# Substitutions in a minibinder against an RlpA-like barrel protein

The starting design was a 69-residue minibinder of two helices, set against the RlpA-like protein double-psi beta-barrel domain-containing protein from Ceratobasidiaceae.

Target sequence: MKGFFAVATAAVAVLSSVGSSSARSSHEKRVKHTGQMTWYHPPQENDGCGYKVPDGAPAVHVSSKYWRNGENCGQWVNLKANGKQSYGIVTGECKTCPSDGIDTAPLLFNDFGPQDDGLYQCEWNFMKKGWAPADIPECD

Starting binder: MSEEEEKKRKKIEELIEQLEFLISILQYLLRKLKESPDIDPEKVEEIKKIMEEVRKLLPELLEKLMEAQ

Predicted complex (target, then binder):
């Protein structure tokens, strides 16, 4: 029993720390996309990644071009629109989006402006797999 | 491994993925709270409670996954 908890604890810690160490190669070659940022109406039937997505989560749906059968599920994206910046996490597919469009949960869209504006031009990029917004340690 | 055992293993893996996703969301929300001085204390407490519940479940699921191998 003790060995299982030690392994499980170590596995969680390793998973939490992996994204920060290898950012160098992906950071050097991040592809930026420019397209329309829209927002979707929850509840969508079965989010494409299979997650139960809590209300208020900074979720995004990617176009079919980037869906790749769920390859990007759980991956973070950087979003810049209307002079503002935020992060979203991929939870599904937007089948109606243009190729470089991105569809956000409504509360994430609010970081950029009122939902009644309908859409903003957005520059966005995938963060490296394993990156998370709170993975940067406070202590050295 | 039987078909039944493989189905159980896949269900456990899906639950682990769900918990890791939830942890990611909770960490993001905590970062947003640290960046904002206008914090709603009720939301902070709610997030902390959810994180505690999720963290209690993860070792149990990992143990079950090891049993299913």
């Amino acid at each position: 029993m003790k060995g299982f908890f030690a392994v499980a604890t170590a596995a969680v810690a390793v998973l939490s720390s992996v994204g920060s160490s290898s950012a160098r190669s992906s950071h050097e070659k991040r592809v930026k996309h420019t397209g329309q940022m829209t927002w979707y109406h929850p509840p969508q039937e079965n989010d494409g990644c299979g997650y139960k997505v809590p209300d208020g989560a900074p979720a995004v749906h990617v176009s079919s071009k980037y869906w790749r059968n769920g390859e990007n599920c759980g991956q973070w994206v950087n979003l810049k629109a209307n002079g503002k910046q935020s992060y979203g996490i991929v939870t599904g597919e937007c089948k109606t989006c243009p190729s470089d469009g991105i569809d956000t949960a409504p509360l994430l869209f609010n970081d950029f402006g009122p939902q009644d504006d309908g859409l903003y031009q957005c520059e966005w990029n995938f963060m490296k797999k394993g990156w998370a917004p709170a993975d940067i340690p406070e202590c050295d | 491994m039987s078909e039944e055992e493989e189905k159980k293993r896949k269900k456990i893996e899906e639950l682990i993925e769900q918990l890791e996703f939830l942890i990611s969301i909770l960490q993001y929300l905590l970062r947003k709270l640290k960046e904002s001085p206008d914090i709603d204390p009720e939301k902070v407490e709610e997030i902390k409670k959810i994180m505690e519940e999720v963290r209690k479940l993860l070792p149990e699921l990992l143990e079950k996954l090891m049993e299913a191998q």

The binder's first helix formed the interface. Its Q18 and F21 lay by the target loop around Y51, its I25 and Y28 met target P58, and its Q27 and R31 reached target A134 and P133, respectively. All structures and binding changes here were computed, and none was observed experimentally.

Each mutant was compared with the parent sequence, meaning the best design up to that point. Substitutions always refer to the binder, and target residues are labelled as such.

## The face of the first helix

The first mutant was F21Y/R31V. F21 had nestled among target Y51, V53, I89 and T91, while R31 had rested on target Y87 and P133 and hydrogen-bonded to the proline's backbone. Predicted affinity fell sharply. No reliable bound structure emerged. A hydroxyl may have been unwelcome in the largely nonpolar site around position 21, though shortening R31 could also have contributed.

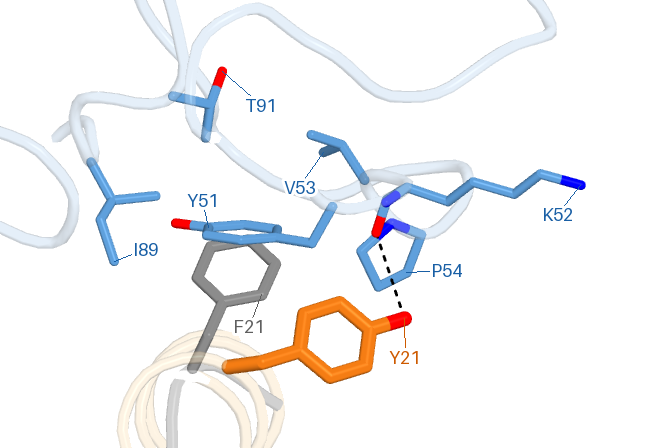
F21Y near target Y51, V53, I89 and T91, with the old side chain in gray, the new one in orange and target residues in blue. Dashes in these pictures mark polar contacts in a single prediction; some don't hold up in repeat predictions, and the text doesn't count them.

F21Y/E63K paired the same substitution with a charge reversal at E63, which had no lasting target contact. This mutant came out far behind in the prediction, again without a dependable placement. The shared tyrosine was the likeliest cause, since a buried hydroxyl needs both room and a hydrogen-bond partner.

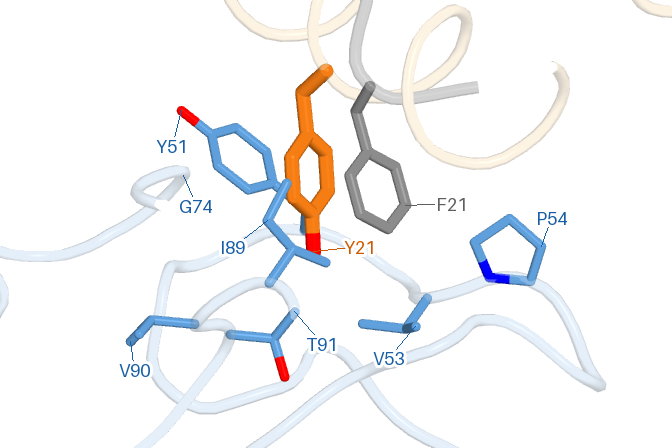
F21Y among target Y51, V53, I89 and T91.

In Q18H/I25L, the replaced glutamine had touched target Y51 and K52 and hydrogen-bonded to the K52 backbone, and the isoleucine had leaned on target P58. The pair was predicted to impair binding severely. With the bound position uncertain, either a disrupted hydrogen bond or a poorly fitting leucine branch was plausible.

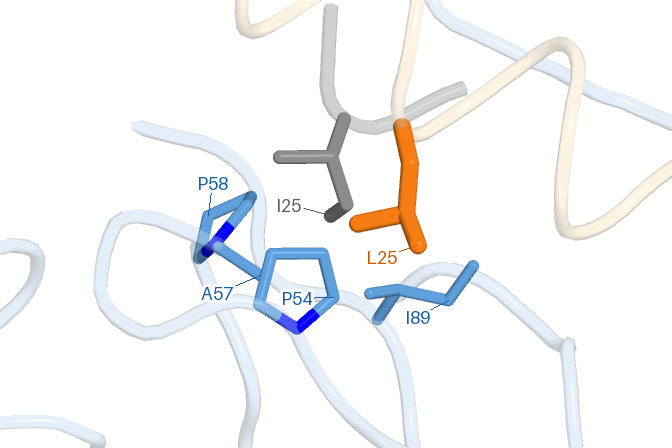
I25L beside target P54, A57, P58 and I89.

L22K/I25V put a charge at L22, which had no regular partner on the target, and shortened the side chain on target P58. It was expected to hurt binding, and the model could not settle on a complex. Valine may have covered the proline less well, or lysine may have disturbed a nonpolar flank.

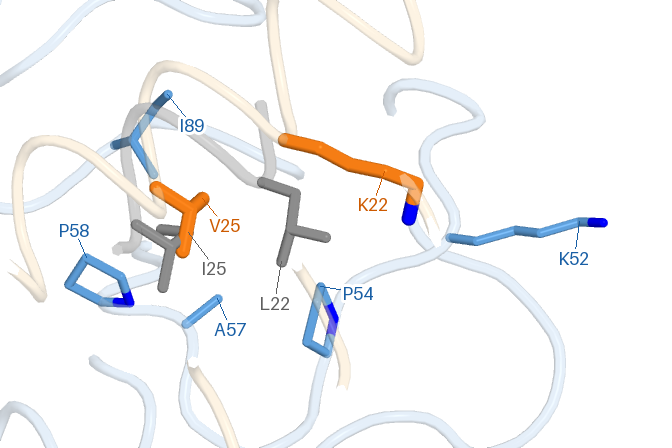
L22K and I25V near target K52, P54, A57 and P58.

## The edges of the helical face

E17F/K32Y/L58Y introduced aromatic rings at E17, which had grazed target Y51, at K32, which had formed a salt bridge with target D111, and at L58, which had stayed clear. Predicted affinity dropped steeply. No trustworthy arrangement was found, so added bulk could not be separated from removal of the charge pair.

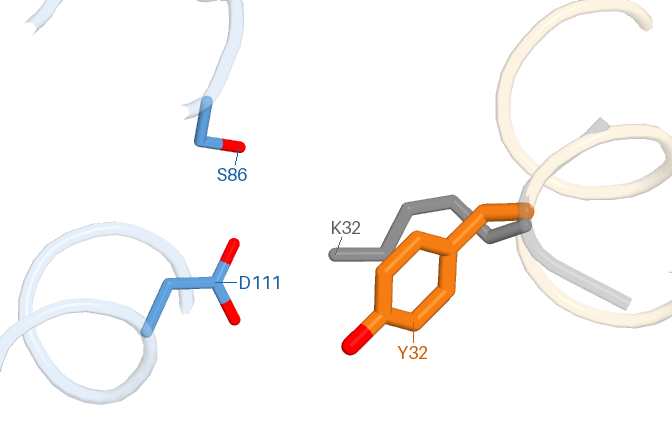
K32Y near target S86 and D111, with the mutant overlaid on the parent's pose.

E17A/L30I trimmed the glutamate next to target Y51 and reshaped L30, which had not consistently reached the target. The mutant came out far ahead in the prediction and became the parent sequence. A17 still only brushed target Y51, but I30 now met target A134. The binder shifted, bringing F21 and L22 onto target P54 and letting Q27 hydrogen-bond to the target A134 backbone, while Y28 left target P133. Better nonpolar packing probably helped, as might shedding a charge at the interface edge, but neither substitution was tested alone.

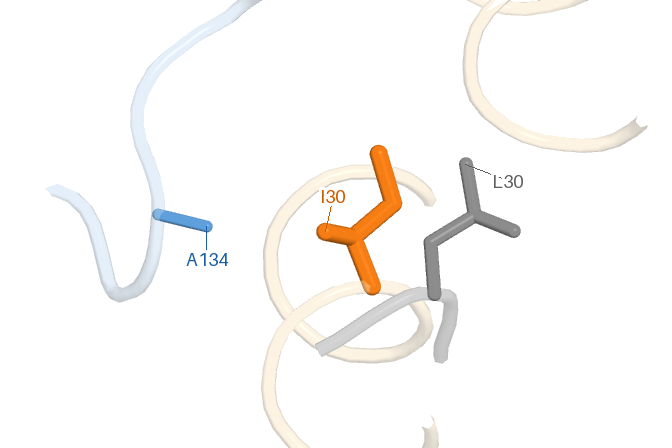
L30I beside target A134.

Q18E/M51I/K56E charged the glutamine that bonded to the target K52 backbone and altered two second-helix residues lacking stable contacts. The combination was predicted to impair binding. E18 kept a backbone hydrogen bond and touched target Y51, while I51 and E56 remained unengaged. The binder moved, however, and lost the Q27 bond and I30 contact with target A134, which may have outweighed its new contacts elsewhere.

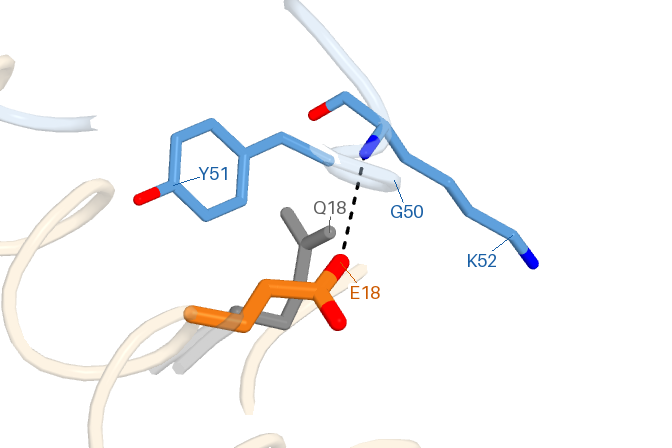
Q18E beside target G50, Y51 and K52.

## Around target W76 and the P54 loop

S24E/Q27K/E52R replaced a serine lying against target W76, a glutamine spanning target P133, A134 and I136 with a bond to the A134 backbone, and a glutamate off the interface. Predicted affinity rose, and all three substitutions were carried forward. E24 hydrogen-bonded to target W76 and also reached target I89, K27 lay along target A132 and A134, and R52 stayed free. After a shift, K49 paired with target D55 and I50 met target A57, although K32 lost its salt bridge to target D111. The longer reach at position 24 and the engaged second helix were both plausible contributors.

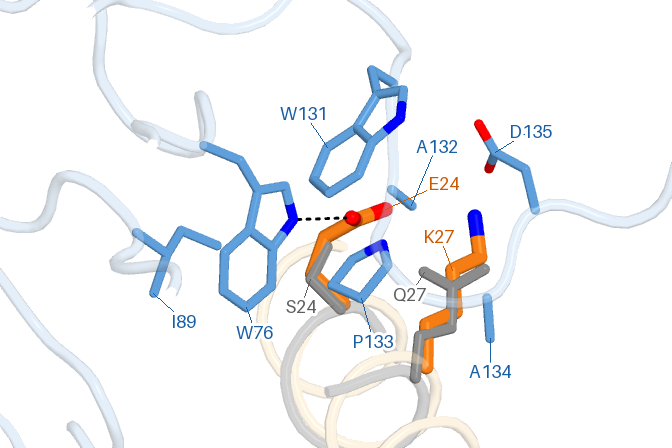
S24E and Q27K near target W76, I89, A132 and A134.

Q18Y/I50L/V54L changed the residue bonded to the target K52 backbone, an isoleucine on target G56 and A57, and a valine skimming target P54. These changes were expected to hurt binding badly. The mutant had no convincing docked position. Tyrosine may have been unable to reproduce glutamine's bond, or the leucines may have fitted poorly against the loop.

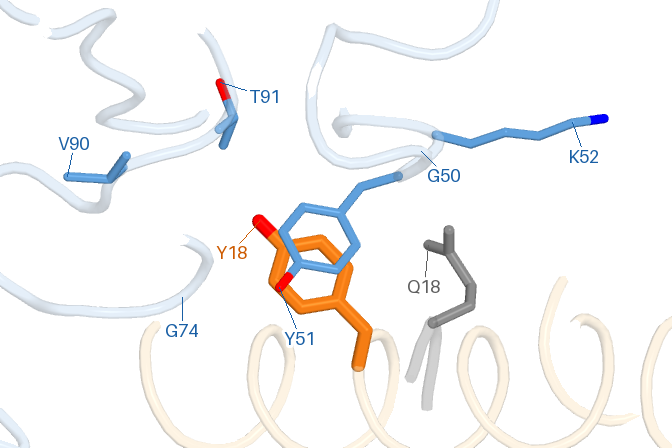
Q18Y near target G50, Y51 and K52, with the mutant superimposed on the parent's pose.

E24K/R31Y reversed the charge of the residue bonded to target W76 and replaced the arginine on target Y87 and P133. Predicted affinity was essentially unchanged, and the parent sequence was kept. K24 still touched target I89 and bonded instead to the target G74 backbone. Y31 kept both packing partners without arginine's hydrogen bond. Unless opposing effects cancelled, position 24 accepted either charge on a long side chain, and position 31 did not need that bond.

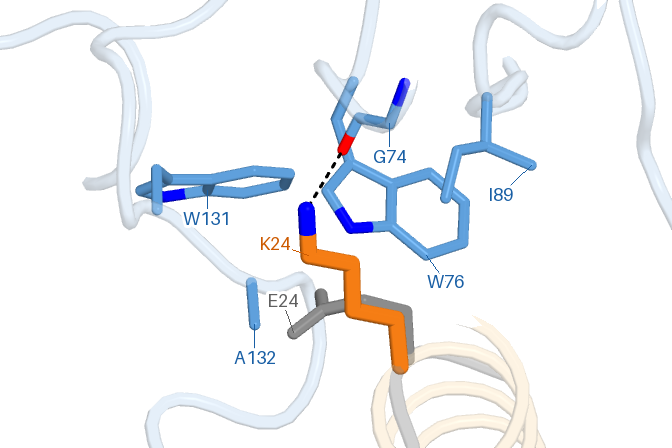
E24K near target G74, W76 and I89.

K49R/I50H altered the salt bridge to target D55 and the neighbouring contact with target G56 and A57. A large fall in predicted affinity followed. R49 lost hold of target D55, while H50 touched it and bonded to the target G56 backbone. The binder shifted, breaking the E24 bond to target W76 and the F21 contact with target P54. The new bond apparently did not repay the disturbance.

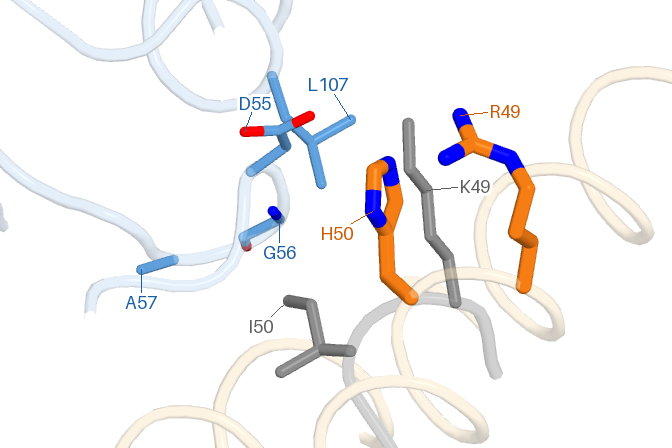
K49R and I50H beside target D55, G56 and A57.

K49H/I50Y placed rings at the same two sites on target D55, G56 and A57. It too came out far behind in the prediction, this time with no well-defined complex. Mostly neutral histidine would be a weak partner for aspartate, and tyrosine may have crowded the loop.

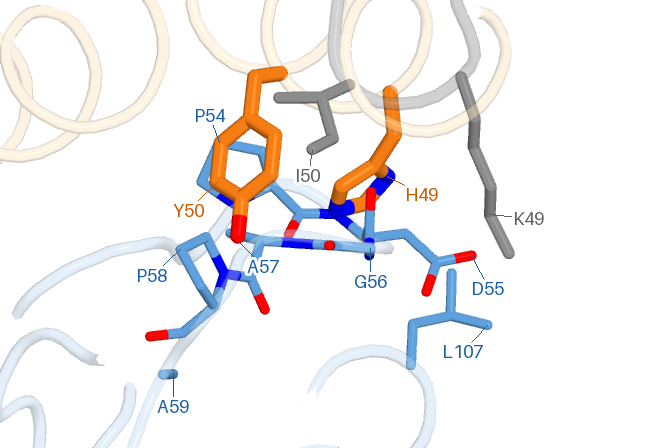
K49H and I50Y near target D55, G56 and A57, with the mutant overlaid on the parent's pose.

## The side chains facing target P58 and Y51

I25V/K34N/I39Y shortened I25, by then only lightly touching target A57, P58 and I89, and changed two residues without persistent contacts. It was predicted to impair binding greatly. V25 settled onto target A57 and P58, while N34 and Y39 found no partners. K32 regained target D111, but K43 lost it, K27 left target A132 and I30 left target A134. Moving in around the smaller valine may have cost those contacts, though the other substitutions could have altered the binder's shape.

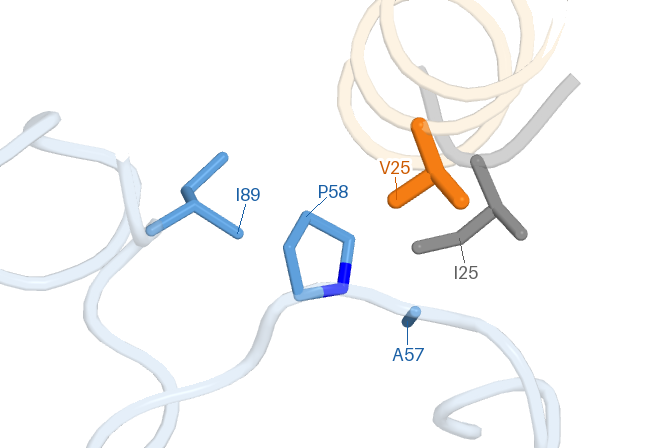
I25V beside target A57, P58 and I89.

F21M/Y28R removed the ring enclosed by target Y51, V53, P54, I89 and T91 and the ring against target P58 and W76. Predicted affinity fell a long way. The binder adopted a different pose, in which M21 had lost target V53 and T91 and picked up A57. R28 bonded to target S86 and paired with target D111. These polar contacts seemed a poor exchange for broad aromatic packing.

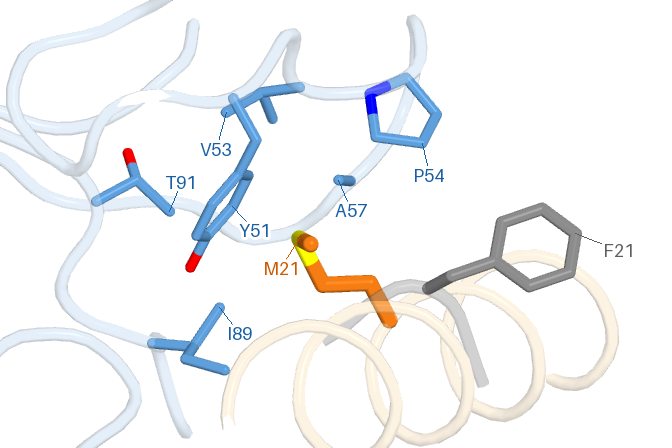
F21M near target Y51, V53, A57 and I89, with the parent binder overlaid on the new pose.

A17F/Y28F enlarged the alanine at the edge of target Y51 and removed the hydroxyl from the tyrosine on target P58 and W76. The mutant was expected to hurt binding substantially. F17 reached target Y51 and G74, and F28 kept target P58 but traded W76 for L107 and L108. The Q18 and E24 hydrogen bonds both disappeared. Bulk at position 17 may have levered the helix aside, consistent with the earlier E17F mutant, although neither isolated that ring.

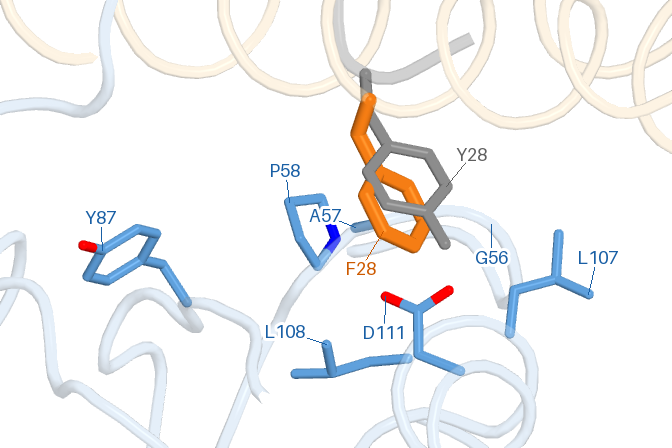
Y28F near target P58, L107 and L108.

## Target P133 and the target's N-terminal helix

R31M/K48E replaced the arginine that lay on target Y87 and P133 and bonded to the P133 backbone, along with a lysine lacking steady contact. The pair was predicted to improve binding and became the parent sequence. M31 kept both packing partners without the hydrogen bond, and E48 touched target F4. In the shifted complex, I16 met target L15 and V18, and L19 also met L15, while some contacts, including L22 with target P54, were lost. Covering the target's hydrophobic N-terminal helix probably helped, but how the substitutions brought this about was unclear.

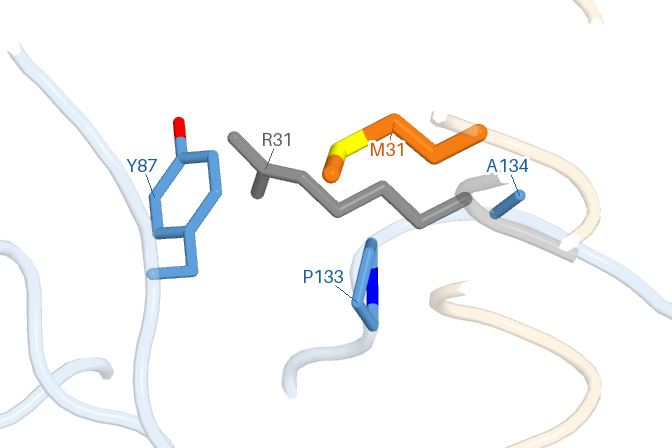
R31M beside target Y87, P133 and A134, with the parent binder superimposed on the new pose.

M31L/K32L changed the methionine on target Y87 and P133 and the lysine, which was again paired with target D111. This mutant came out behind in the prediction. L31 touched only target A134, L32 had no partner, and I16 and L19 slipped off the N-terminal helix. Leucine may have lacked the reach shared by arginine, tyrosine and methionine at position 31, and the missing salt bridge may have added to the cost.

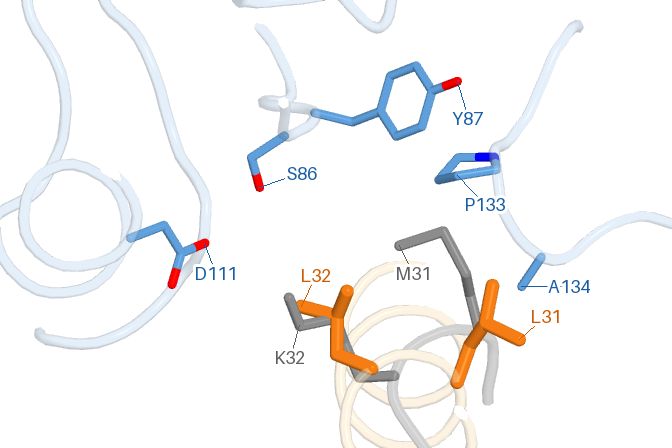
M31L and K32L near target Y87, D111, P133 and A134.

I16V/L62Y shortened the side chain on target L15 and V18 and enlarged the one on target V14. Predicted affinity fell heavily. V16 retained only target V18, while Y62 stayed on target V14. Contacts rearranged further along, with I47 leaving target F5 and E48 leaving target F4, though L26 and I30 picked up F4. The packing around this helix appeared sensitive to side-chain size.

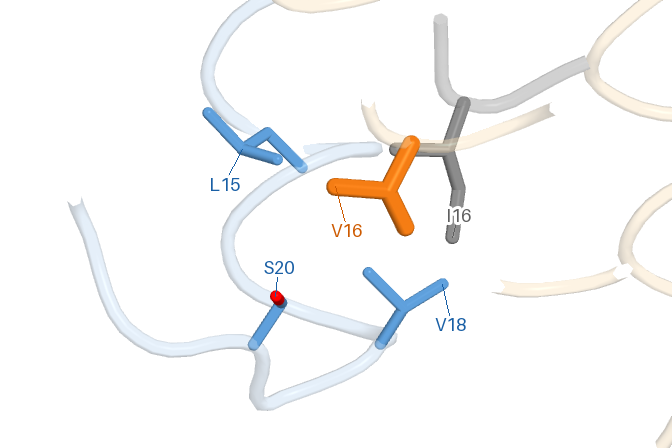
I16V beside target L15 and V18.

I16T/R55W made the same isoleucine smaller and more polar and replaced the arginine lying on target V7. It was expected to hurt binding. Neither new residue held a contact, L19 and E20 lost target L15, and I23 lost target A8. Together with I16V, this suggested that position 16 needed a full-sized hydrophobic side chain, though both mutants carried a second change.

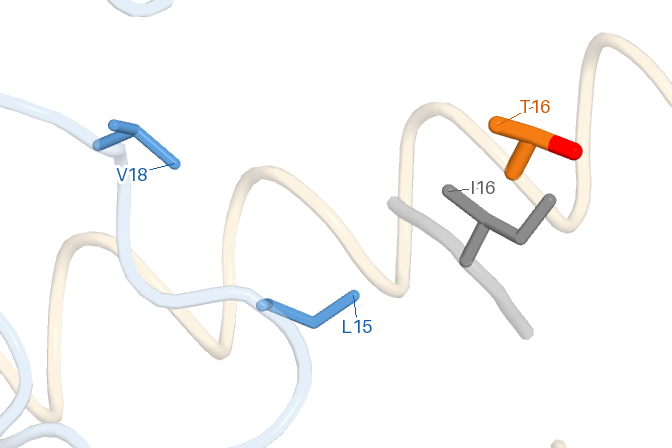
I16T near target L15 and V18.

## What the predictions favored

The best design overall carried E17A/S24E/Q27K/L30I/R31M/K48E/E52R. It came out far ahead of the starting design in the prediction, with a confidently modelled interface.

Final binder: MSEEEEKKRKKIEELIAQLEFLIEILKYLIMKLKESPDIDPEKVEEIEKIMREVRKLLPELLEKLMEAQ

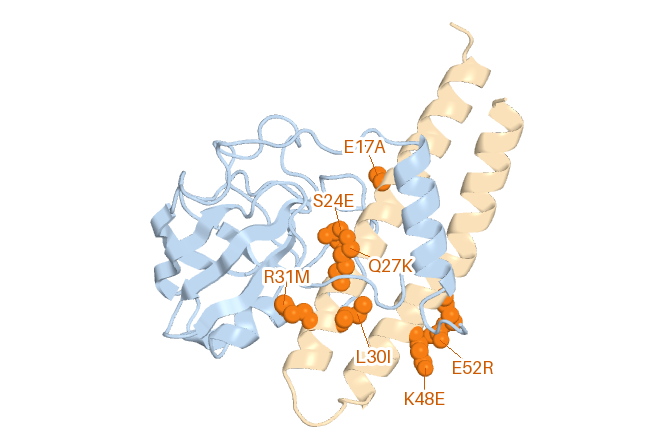
The whole final complex, with the target in pale blue, the binder in pale orange and side chains that differ from the start as orange spheres.

The predictions favored a mostly nonpolar interface with a few well-placed polar contacts, although grouped substitutions left each individual preference an inference. At its center were phenylalanine at binder position 21, against target Y51, V53, P54, I89 and T91, and tyrosine at 28, against target P58 and W76. Glutamine at 18 bonded to the target K52 backbone. Position 24 suited a long polar side chain of either charge near target I89, and 31 needed enough reach for target Y87 and P133. Binder K27 and I30 covered target A134 and I136, while the K32 salt bridge to target D111 came and went without tracking the outcome.

A second surface wrapped the target's N-terminal helix, chiefly through aliphatic side chains: binder I16, L19 and I23 on one helix, and I47, M51, V54, L58, L62 and L65 on the other.

The predictions argued against bulk at binder position 17, tyrosine at 21, smaller residues at 16, and replacing Q18, I25, Y28 or the K49 and I50 pair with the alternatives tried. New hydrogen bonds or salt bridges did not make up for displacing the established packing.